Substitutions in a nanobody against a Devosia DUF1801 protein

The target was a DUF1801 domain-containing protein from an unclassified Devosia, possibly one domain of it: MSAASNVKLLSGDNPQIPKGVGNAPVASYIAAVPGWKHGIVRAVDELVVSTIPGVKKAVKWNTPLYGLDGSTWFLSMHCFKTYVRLTFFNGTELDPLPEKSSKVPGVRYHDIGEAQGIDTDRLTAWIKQAVLLPGESCEKDHDGEARPGRCQRADRHAYRKPWRLARRNPRPHPGLDQASRSGRRRRVEMG

The starting nanobody, numbered sequentially like the target, was: EVQLVESGGGLVRAGGSLRLSCAASLRSSTLVIRIMGWFRQDPGKEREFVAAIFLLSGSTSYPDSVKGRFTISKDNARNAVYLQMNNLKPEDTAVYYCAVGAVDLNTGGVPAYWGQGTQVTVSS

In silico complex, binder last:
Amino acid sequence: MSAASNVKLLSGDNPQIPKGVGNAPVASYIAAVPGWKHGIVRAVDELVVSTIPGVKKAVKWNTPLYGLDGSTWFLSMHCFKTYVRLTFFNGTELDPLPEKSSKVPGVRYHDIGEAQGIDTDRLTAWIKQAVLLPGESCEKDHDGEARPGRCQRADRHAYRKPWRLARRNPRPHPGLDQASRSGRRRRVEMG
Amino acid sequence: EVQLVESGGGLVRAGGSLRLSCAASLRSSTLVIRIMGWFRQDPGKEREFVAAIFLLSGSTSYPDSVKGRFTISKDNARNAVYLQMNNLKPEDTAVYYCAVGAVDLNTGGVPAYWGQGTQVTVSS
């Protein structure tokens, strides 16, 4: 029995999926999308993975998110009544410009309706551009309340995470001194 | 897979200016440079972030300690960035390292690459 048969559908038939990191919550989201939107969300996910095979995924606020580092994101998708919405969080920098504007600075949308196929070349080009732009964090609103399908602009300094390794082992924490003394191997983490 | 060549360091009096340059050369067909920037380090201290620029958008970031005095710029055709340092102070004395953050389109990895560093010395 698949979890998809028991998943609650919200407005627009958007599945309610507990927040989670990795492939599994996104797969659960896709499996639970009914009707004509199922093929679209599956095809988008497949295209993102084929374009960037090591992409990181999560579900937050019932919305699949795609990024390079697991904490900032370049793309999301969300089901609405008559379309699937792709959100490019730094979409104003894309060429060509995704067609829908947003009141959130930097954000653009691409909406895919029932009769509309996925423009594979266009979406691939957007994904390749988007991964070269700053990633965005999803923030809670000003009162700390998380909202479905919403991500707010993040601190631009978040892009500095890929360079944490430049600090290179300042002082060892007391709990790690045995490894340091006995010829410990350096750990290299990439964000 | 990315080699970095830094230049432009040297000795300058307080209040003076220097311009650092960093050029990246790629040896991989699947790597794309995403962000370039500068860090600096005094002996015995951690590296301090100085400036960064995303090559596609031109978006920049600086810490407060250099904001208004330092400007990073890019030349995408050369895969190069420049750091214009004005109104230099003795506390700006450090080894300055160019840094590159890339995306590997085959893996989605975000590898980082570092230059050998160039000395900047600001005398009072």
């Amino acid at each position: 029995m698949s979890a998809a048969s028991n998943v609650k559908l919200l407005s627009g038939d958007n599945p309610q999926i507990p927040k989670g990191v990795g492939n599994a919550p996104v797969a659960s989201y896709i499996a639970a999308v009914p009707g004509w939107k199922h093929g679209i969300v599956r095809a988008v996910d497949e295209l993102v993975v084929s374009t960037i095979p090591g992409v990181k995924k999560a579900v937050k606020w019932n919305t699949p998110l795609y990024g390079l580092d697991g904490s900032t994101w370049f793309l999301s998708m969300h089901c609405f009544k008559t379309y699937v919405r792709l959100t490019f969080f730094n979409g104003t920098e894309l060429d060509p410009l995704p067609e829908k504007s947003s009141k959130v600075p930097g954000v653009r949308y691409h909406d895919i309706g029932e009769a509309q196929g996925i423009d594979t070349d266009r979406l691939t080009a957007w994904i390749k551009q988007a991964v070269l732009l700053p990633g965005e964090s999803c923030e809670k609103d000003h009162d700390g309340e998380a909202r479905p399908g919403r991500c707010q602009r993040a601190d631009r300094h978040a892009y500095r995470k890929p360079w944490r390794l430049a600090r290179r082992n300042p002082r060892p924490h007391p709990g790690l001194d045995q490894a340091s003394r006995s010829g410990r191997r350096r750990r290299v983490e990439m964000g | 897979e990315v080699q970095l060549v830094e230049s432009g360091g040297g000795l300058v009096r307080a209040g003076g200016s220097l311009r650092l340059s960093c050029a990246a050369s790629l040896r991989s067909s699947t790597l794309v440079i995403r962000i370039m920037g500068w860090f600096r380090q005094d002996p015995g201290k951690e590296r301090e972030f100085v400036a960064a620029i995303f090559l596609l958008s031109g978006s920049t970031s600086y810490p407060d300690s250099v904001k208004g005095r330092f400007t990073i710029s890019k030349d995408n055709a050369r895969n190069a960035v420049y750091l214009q340092m004005n109104n230099l102070k003795p506390e700006d004395t450090a080894v300055y390292y160019c840094a590159v953050g890339a995306v590997d389109l085959n893996t989605g990895g975000v590898p980082a690459y570092w230059g050998q560093g160039t000395q900047v010395t600001v005398s009072s």

The structures and binding effects described here may be plausible, but all were computed and none measured.

The first mutant changed R to S at position 34, in CDR1. The arginine had packed against the target's L132 and hydrogen-bonded to the backbone of V131 and L133. Put simply, serine was predicted to make the binder stick less tightly. It kept the L132 contact but neither hydrogen bond, probably because it was too short to reach, and the starting design remained the running best.

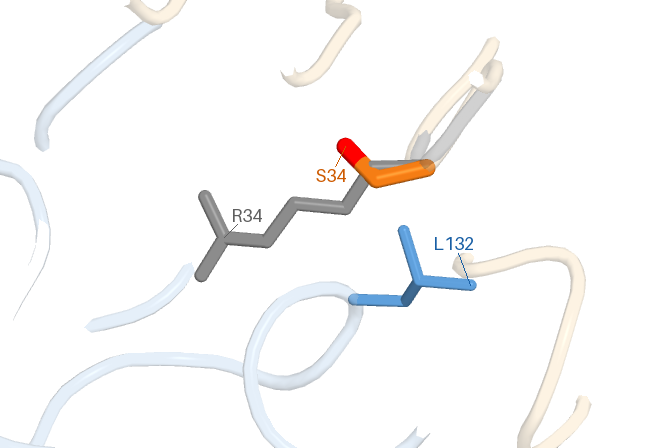
R to S at position 34 near L132, with the old binder laid onto the new pose, the old side chain gray, the new one orange and target residues blue. In every panel, a dashed line is a polar contact in that particular model; the text goes by what most predictions agree on, which may be fewer bonds.

Next came G to Q at position 108, in CDR3, where the glycine had only grazed the target's I52, G54 and L68. This substitution seemed, in the prediction, very unfavorable to binding. No reliable pose emerged. The loop may have needed glycine's flexibility, or lacked room for a side chain.

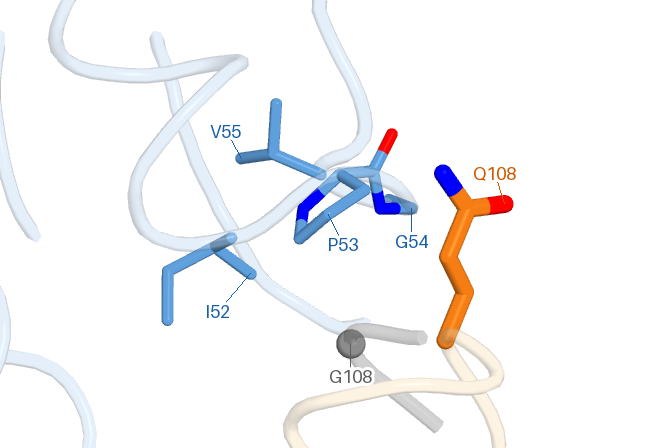
G to Q at position 108, laid onto the earlier pose beside target residues I52, P53, G54 and V55.

In CDR2, A to D at position 52 replaced an alanine resting on the target's W163. By the prediction, this probably left the binder holding about as tightly. The aspartate formed a salt bridge with the target's R160, but the binder's I35 and F39 came away from W163. The gain and losses may have cancelled, and the alanine stayed.

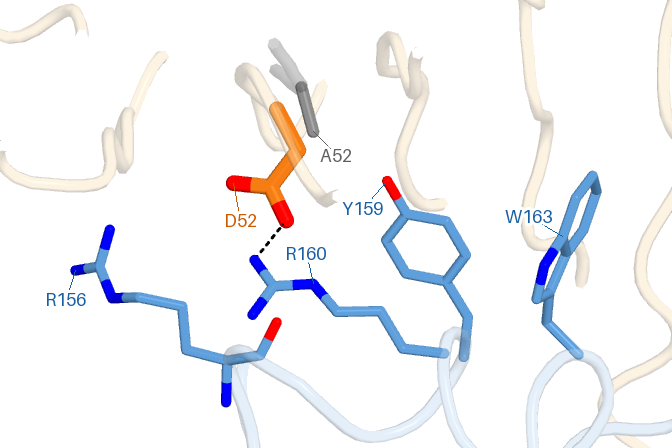
A to D at position 52, with target residues R156, Y159, R160 and W163.

P to Y at position 111 altered a CDR3 proline that barely met the target's M190. The variant showed greatly reduced predicted binding and could not be placed with confidence. Proline restricts the backbone, so it may have shaped the loop despite touching so little.

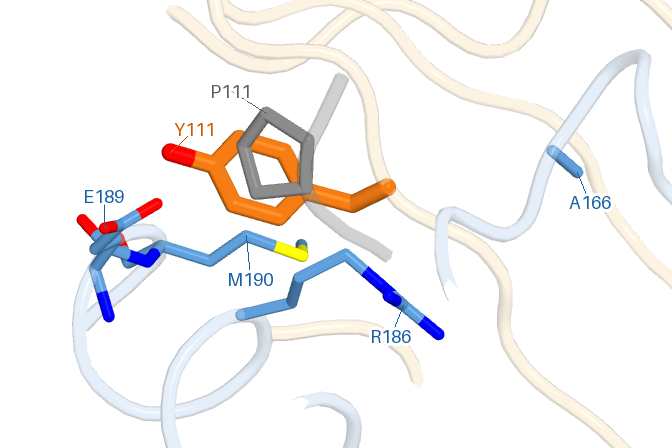
P to Y at position 111, with target residues A166, R186, E189 and M190.

G to K at position 101, also in CDR3, replaced a glycine in faint contact with the target's W163. Were the binder to take this on, the expected result would be better binding. The lysine packed against W163, plausibly because its long hydrocarbon stem suited the broad ring. As the pose shifted, the binder's S61 and A112 gained hydrogen bonds to R160 and A166, and its V103 reached V131, though T107 lost its bond to G54. This mutant became the running best.

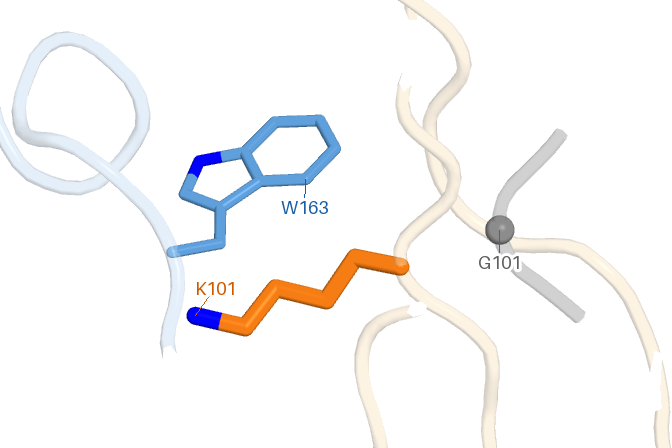
G to K at position 101, with the target's W163.

Next door, V to I at position 100 enlarged a residue that hardly touched the target's W163. This variant of the binder roughly kept its predicted affinity. Isoleucine made no more of W163 than valine had, suggesting that the extra carbon found nothing to fill. It was not retained.

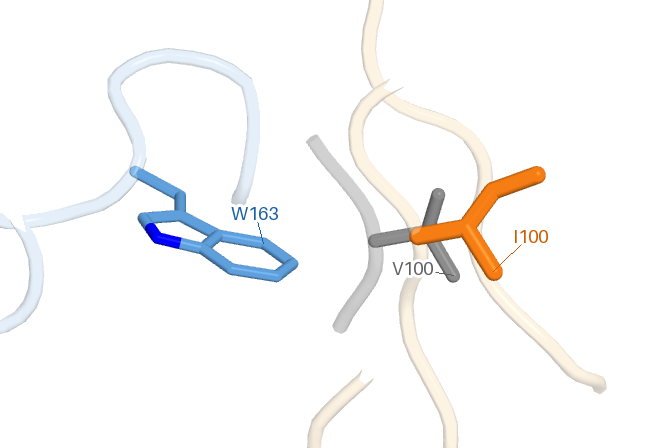
V to I at position 100, with the target's W163.

K to L at position 101 replaced the lysine lying against the target's W163. Put simply, the modelled binder stuck far less tightly. Leucine still packed on W163, but the binder's V103, A112 and W114 lost contacts with V131, A166 and L165. Touching the ring was evidently not enough, and lysine's reach or charge may have mattered. Lysine stayed.

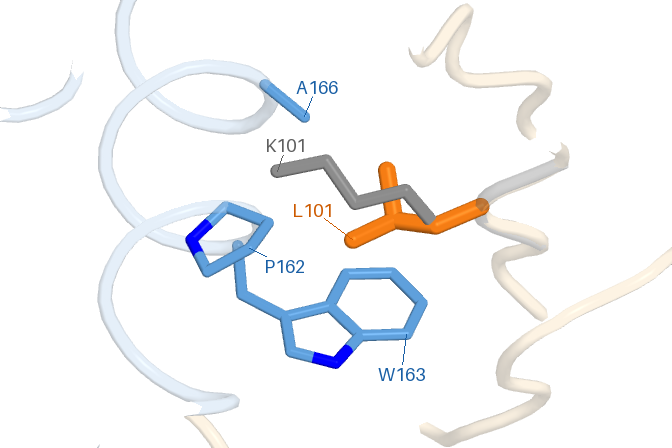
K to L at position 101 near target residues P162, W163 and A166, with the old binder laid onto the new pose.

G to L at position 108 returned to the glycine skimming the target's I52, G54 and L68. Placed in the running best, it appeared highly unfavorable to predicted binding, and no dependable pose was found. With polar and hydrophobic replacements faring alike, space or backbone shape seemed a likelier cause than polarity.

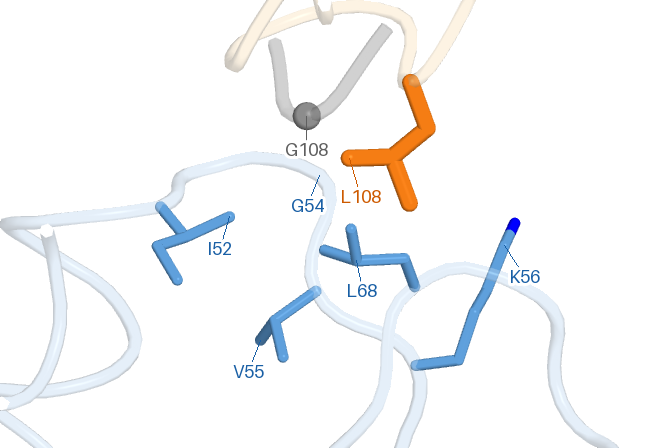
G to L at position 108, with target residues I52, G54, V55, K56 and L68.

One mutant combined K to R at position 101 with L to I at position 105, both in CDR3. The lysine had packed on the target's W163, while the leucine had brushed T51, I52, P53 and V131. The pair probably left the binder much more weakly bound, according to the prediction. Both substitutions were conservative, but without a trustworthy pose or either one alone, the cause stayed unclear. Neither was kept.

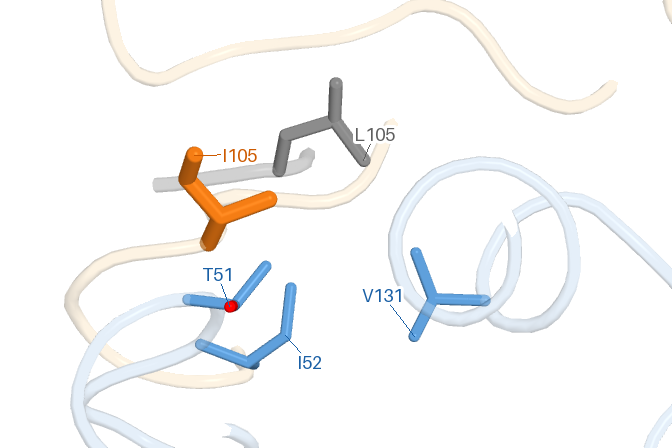
L to I at position 105, with target residues T51, I52 and V131.

L to Y at position 105 changed only that leucine, with its light contacts to the target's T51, I52, P53 and V131. The variant showed improved binding in the model. Tyrosine packed against I52, K128 and V131 and hydrogen-bonded to the backbone of K128. Its ring likely filled space that leucine had left open, while also offering a polar tip. It joined K101 in the running best.

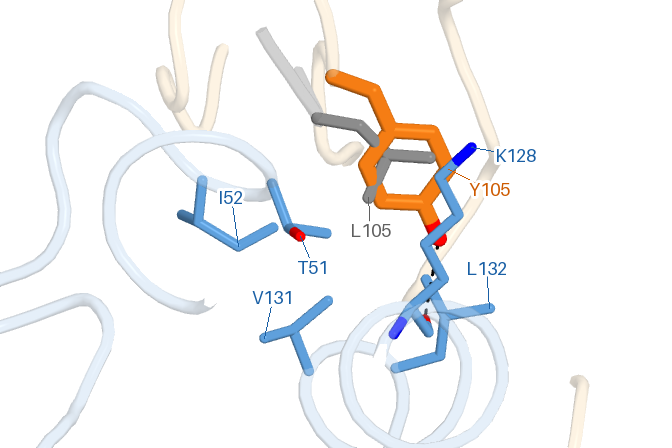
L to Y at position 105, with target residues T51, I52, K128, V131 and L132.

Back in CDR2, F to Y at position 54 added a hydroxyl to a ring packed against the target's L133, P134 and Y159. Were the binder to adopt it, little change in binding would be expected. Tyrosine kept all those contacts, but the hydroxyl appeared to add nothing, and phenylalanine was retained.

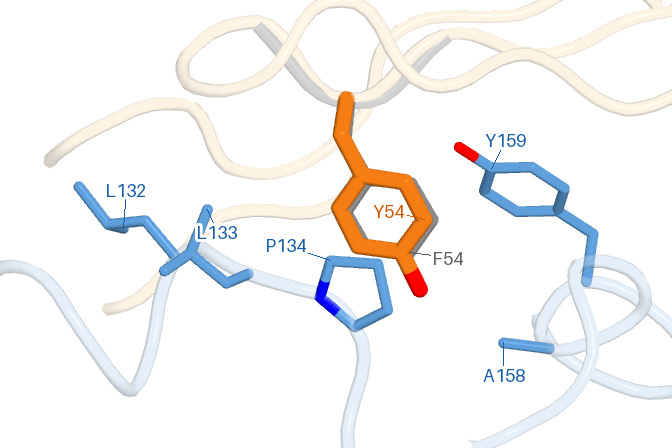
F to Y at position 54 near target residues L132, L133, P134, A158 and Y159, with the old binder laid onto the new pose.

F to L at position 54 took away the same ring from the target's L133, P134 and Y159. This variant more or less held its computed affinity. Leucine packed only on P134, but the binder's V103 regained L68 and its N106 formed a backbone hydrogen bond with G54, perhaps compensating. An aromatic ring seemed dispensable here, though the running best did not change.

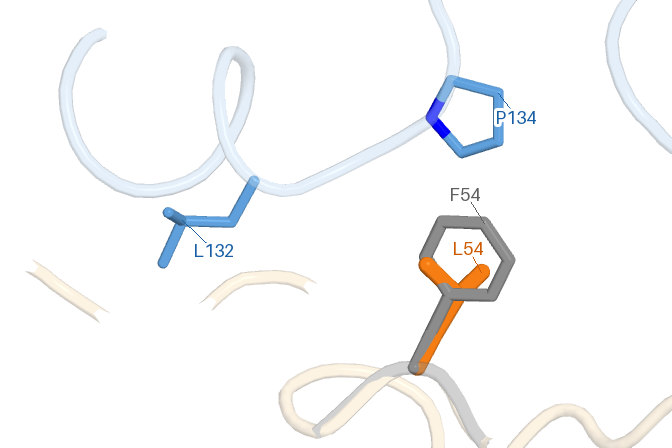
F to L at position 54 near target residues L132 and P134, with the old binder laid onto the new pose.

F to Q at position 54 was then paired with N to R at position 106, in CDR3. The phenylalanine had lain against the target's L133, P134 and Y159, and the asparagine had scarcely touched P53. Put simply, the pair was predicted to loosen the binder's hold. Glutamine kept P134 and Y159 but lost L133, arginine only grazed P53 and G54, and the binder's S61 parted from Y159. A polar residue may have suited this hydrophobic patch poorly, but either substitution could have been responsible, and both were dropped.

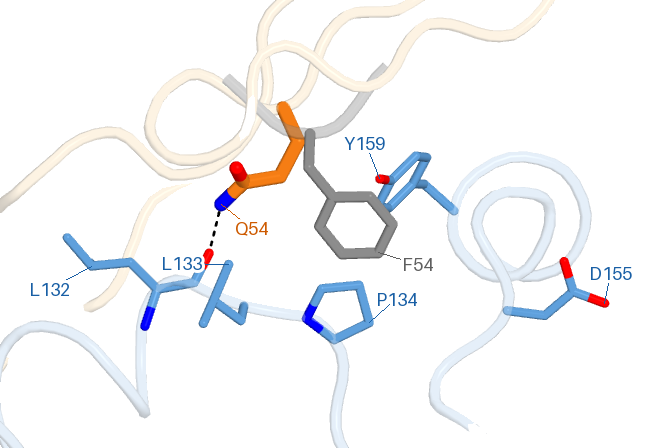
F to Q at position 54, with target residues L132, L133, P134, D155 and Y159.

Another mutant combined I to S at position 35, in CDR1, with S to Q at position 59, in CDR2. The isoleucine had packed on the target's Y159 and W163, and the serine had made no steady contact. Together they seemed favorable to predicted binding. S35 packed on the target's L176 and hydrogen-bonded to its backbone, while Q59 hydrogen-bonded to N90 and packed on P134 and A179.

Contacts with Y159 gave way to a later stretch of the target, with the binder's framework residues F39 and F49 now meeting H173, G175 and L176. A smaller residue at 35 may have admitted this stretch, and a longer one at 59 may have helped hold it, but their effects were not separated. Both entered the running best.

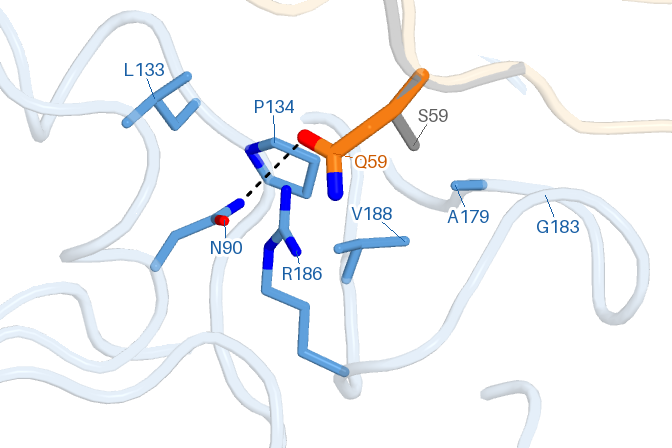
S to Q at position 59 near target residues N90, L133, P134, A179, G183, R186 and V188, with the old binder laid onto the new pose.

K to F at position 101 replaced a lysine that now packed on the target's L176 and formed a salt bridge with D177. In the model, this probably left the binder bound far less tightly. It took a different pose, with phenylalanine against L132. The ring could not pair with D177, and as with leucine earlier, hydrophobic bulk seemed a poor substitute for a flexible, charged chain. It was rejected.

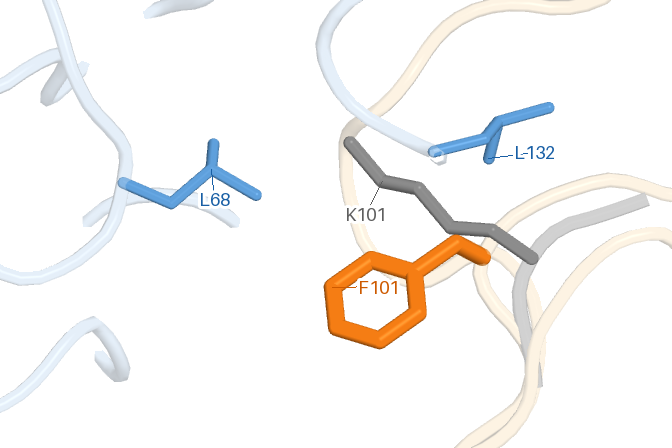
K to F at position 101 near target residues L68 and L132, with the old binder laid onto the new pose.

Y to S at position 105 shortened the residue that packed on the target's I52, K128 and V131 and bonded to the K128 backbone. The variant showed reduced predicted binding. Serine merely brushed P53, its hydroxyl presumably too close to the loop to do the tyrosine's job. Tyrosine stayed.

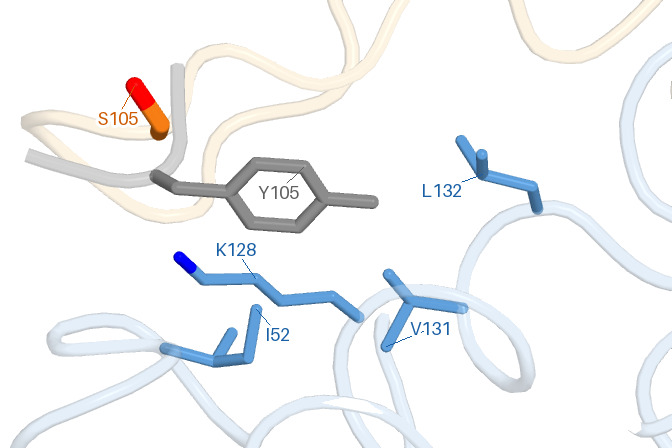
Y to S at position 105, with target residues I52, K128, V131 and L132.

S to L at position 35 came together with Y to G at position 105. The serine had packed and hydrogen-bonded at the target's L176, and the tyrosine had engaged I52, K128 and V131. Were the binder to take on both, a large loss of binding would be expected. No convincing pose resulted. Glycine removed the ring and leucine may have crowded L176, but their shares were unknown, and neither was adopted.

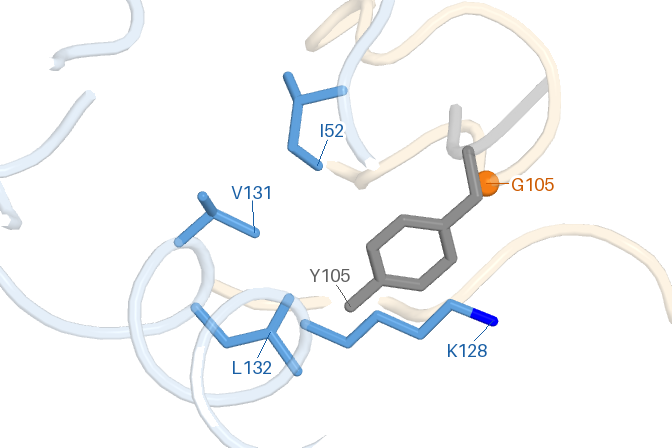
Y to G at position 105, laid onto the earlier pose beside target residues I52, K128, V131 and L132.

R to E at position 34 reversed the charge of a residue that packed on the target's L68 and L132 and bonded to the backbone of V131 and L133. This variant lost predicted affinity. In a different pose, glutamate kept only the L132 contact. Arginine can donate hydrogen bonds to backbone carbonyls, which charged glutamate cannot do and serine was probably too short to do. Arginine was retained.

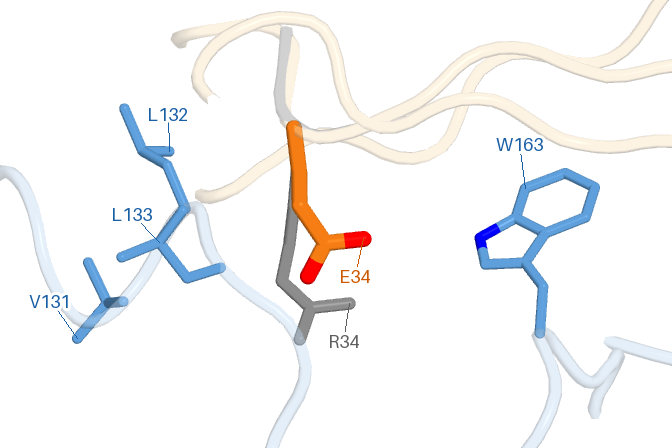
R to E at position 34 near target residues V131, L132, L133 and W163, with the old binder laid onto the new pose.

The overall best design carried I to S at position 35, S to Q at position 59, G to K at position 101 and L to Y at position 105. It was predicted to bind far better than the starting nanobody, with a confidently modelled interface.

Its sequence was: EVQLVESGGGLVRAGGSLRLSCAASLRSSTLVIRSMGWFRQDPGKEREFVAAIFLLSGQTSYPDSVKGRFTISKDNARNAVYLQMNNLKPEDTAVYYCAVKAVDYNTGGVPAYWGQGTQVTVSS

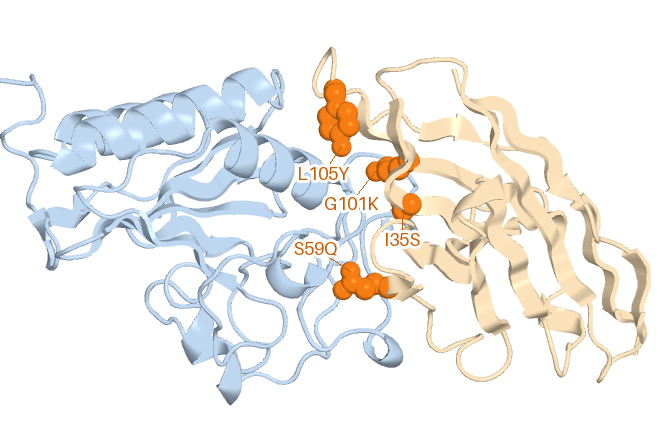
The final complex, with the target pale blue, the binder pale orange and side chains that differ from the start as orange spheres.

The predictions favored a binder that gripped two parts of this target. Around the target's K128 to P134, they favored arginine at binder position 34 to reach the backbone, and tyrosine at 105 to combine packing with a hydrogen bond. The binder's V32, L56 and V103 supplied hydrophobic cover for L132, while F, Y and L served about equally at 54 when compared. Along the target's H173 to S180, they favored lysine at 101 beside D177, and a small serine at 35 paired with a longer, polar glutamine at 59. The binder's F39, F49, A52, T60 and S61 also held that stretch.

The predictions argued against a short or acidic residue at 34, leucine or phenylalanine at 101, and a small residue at 105. They also favored leaving the binder's G108 and P111 alone, since replacing either was very costly despite how little they touched the target.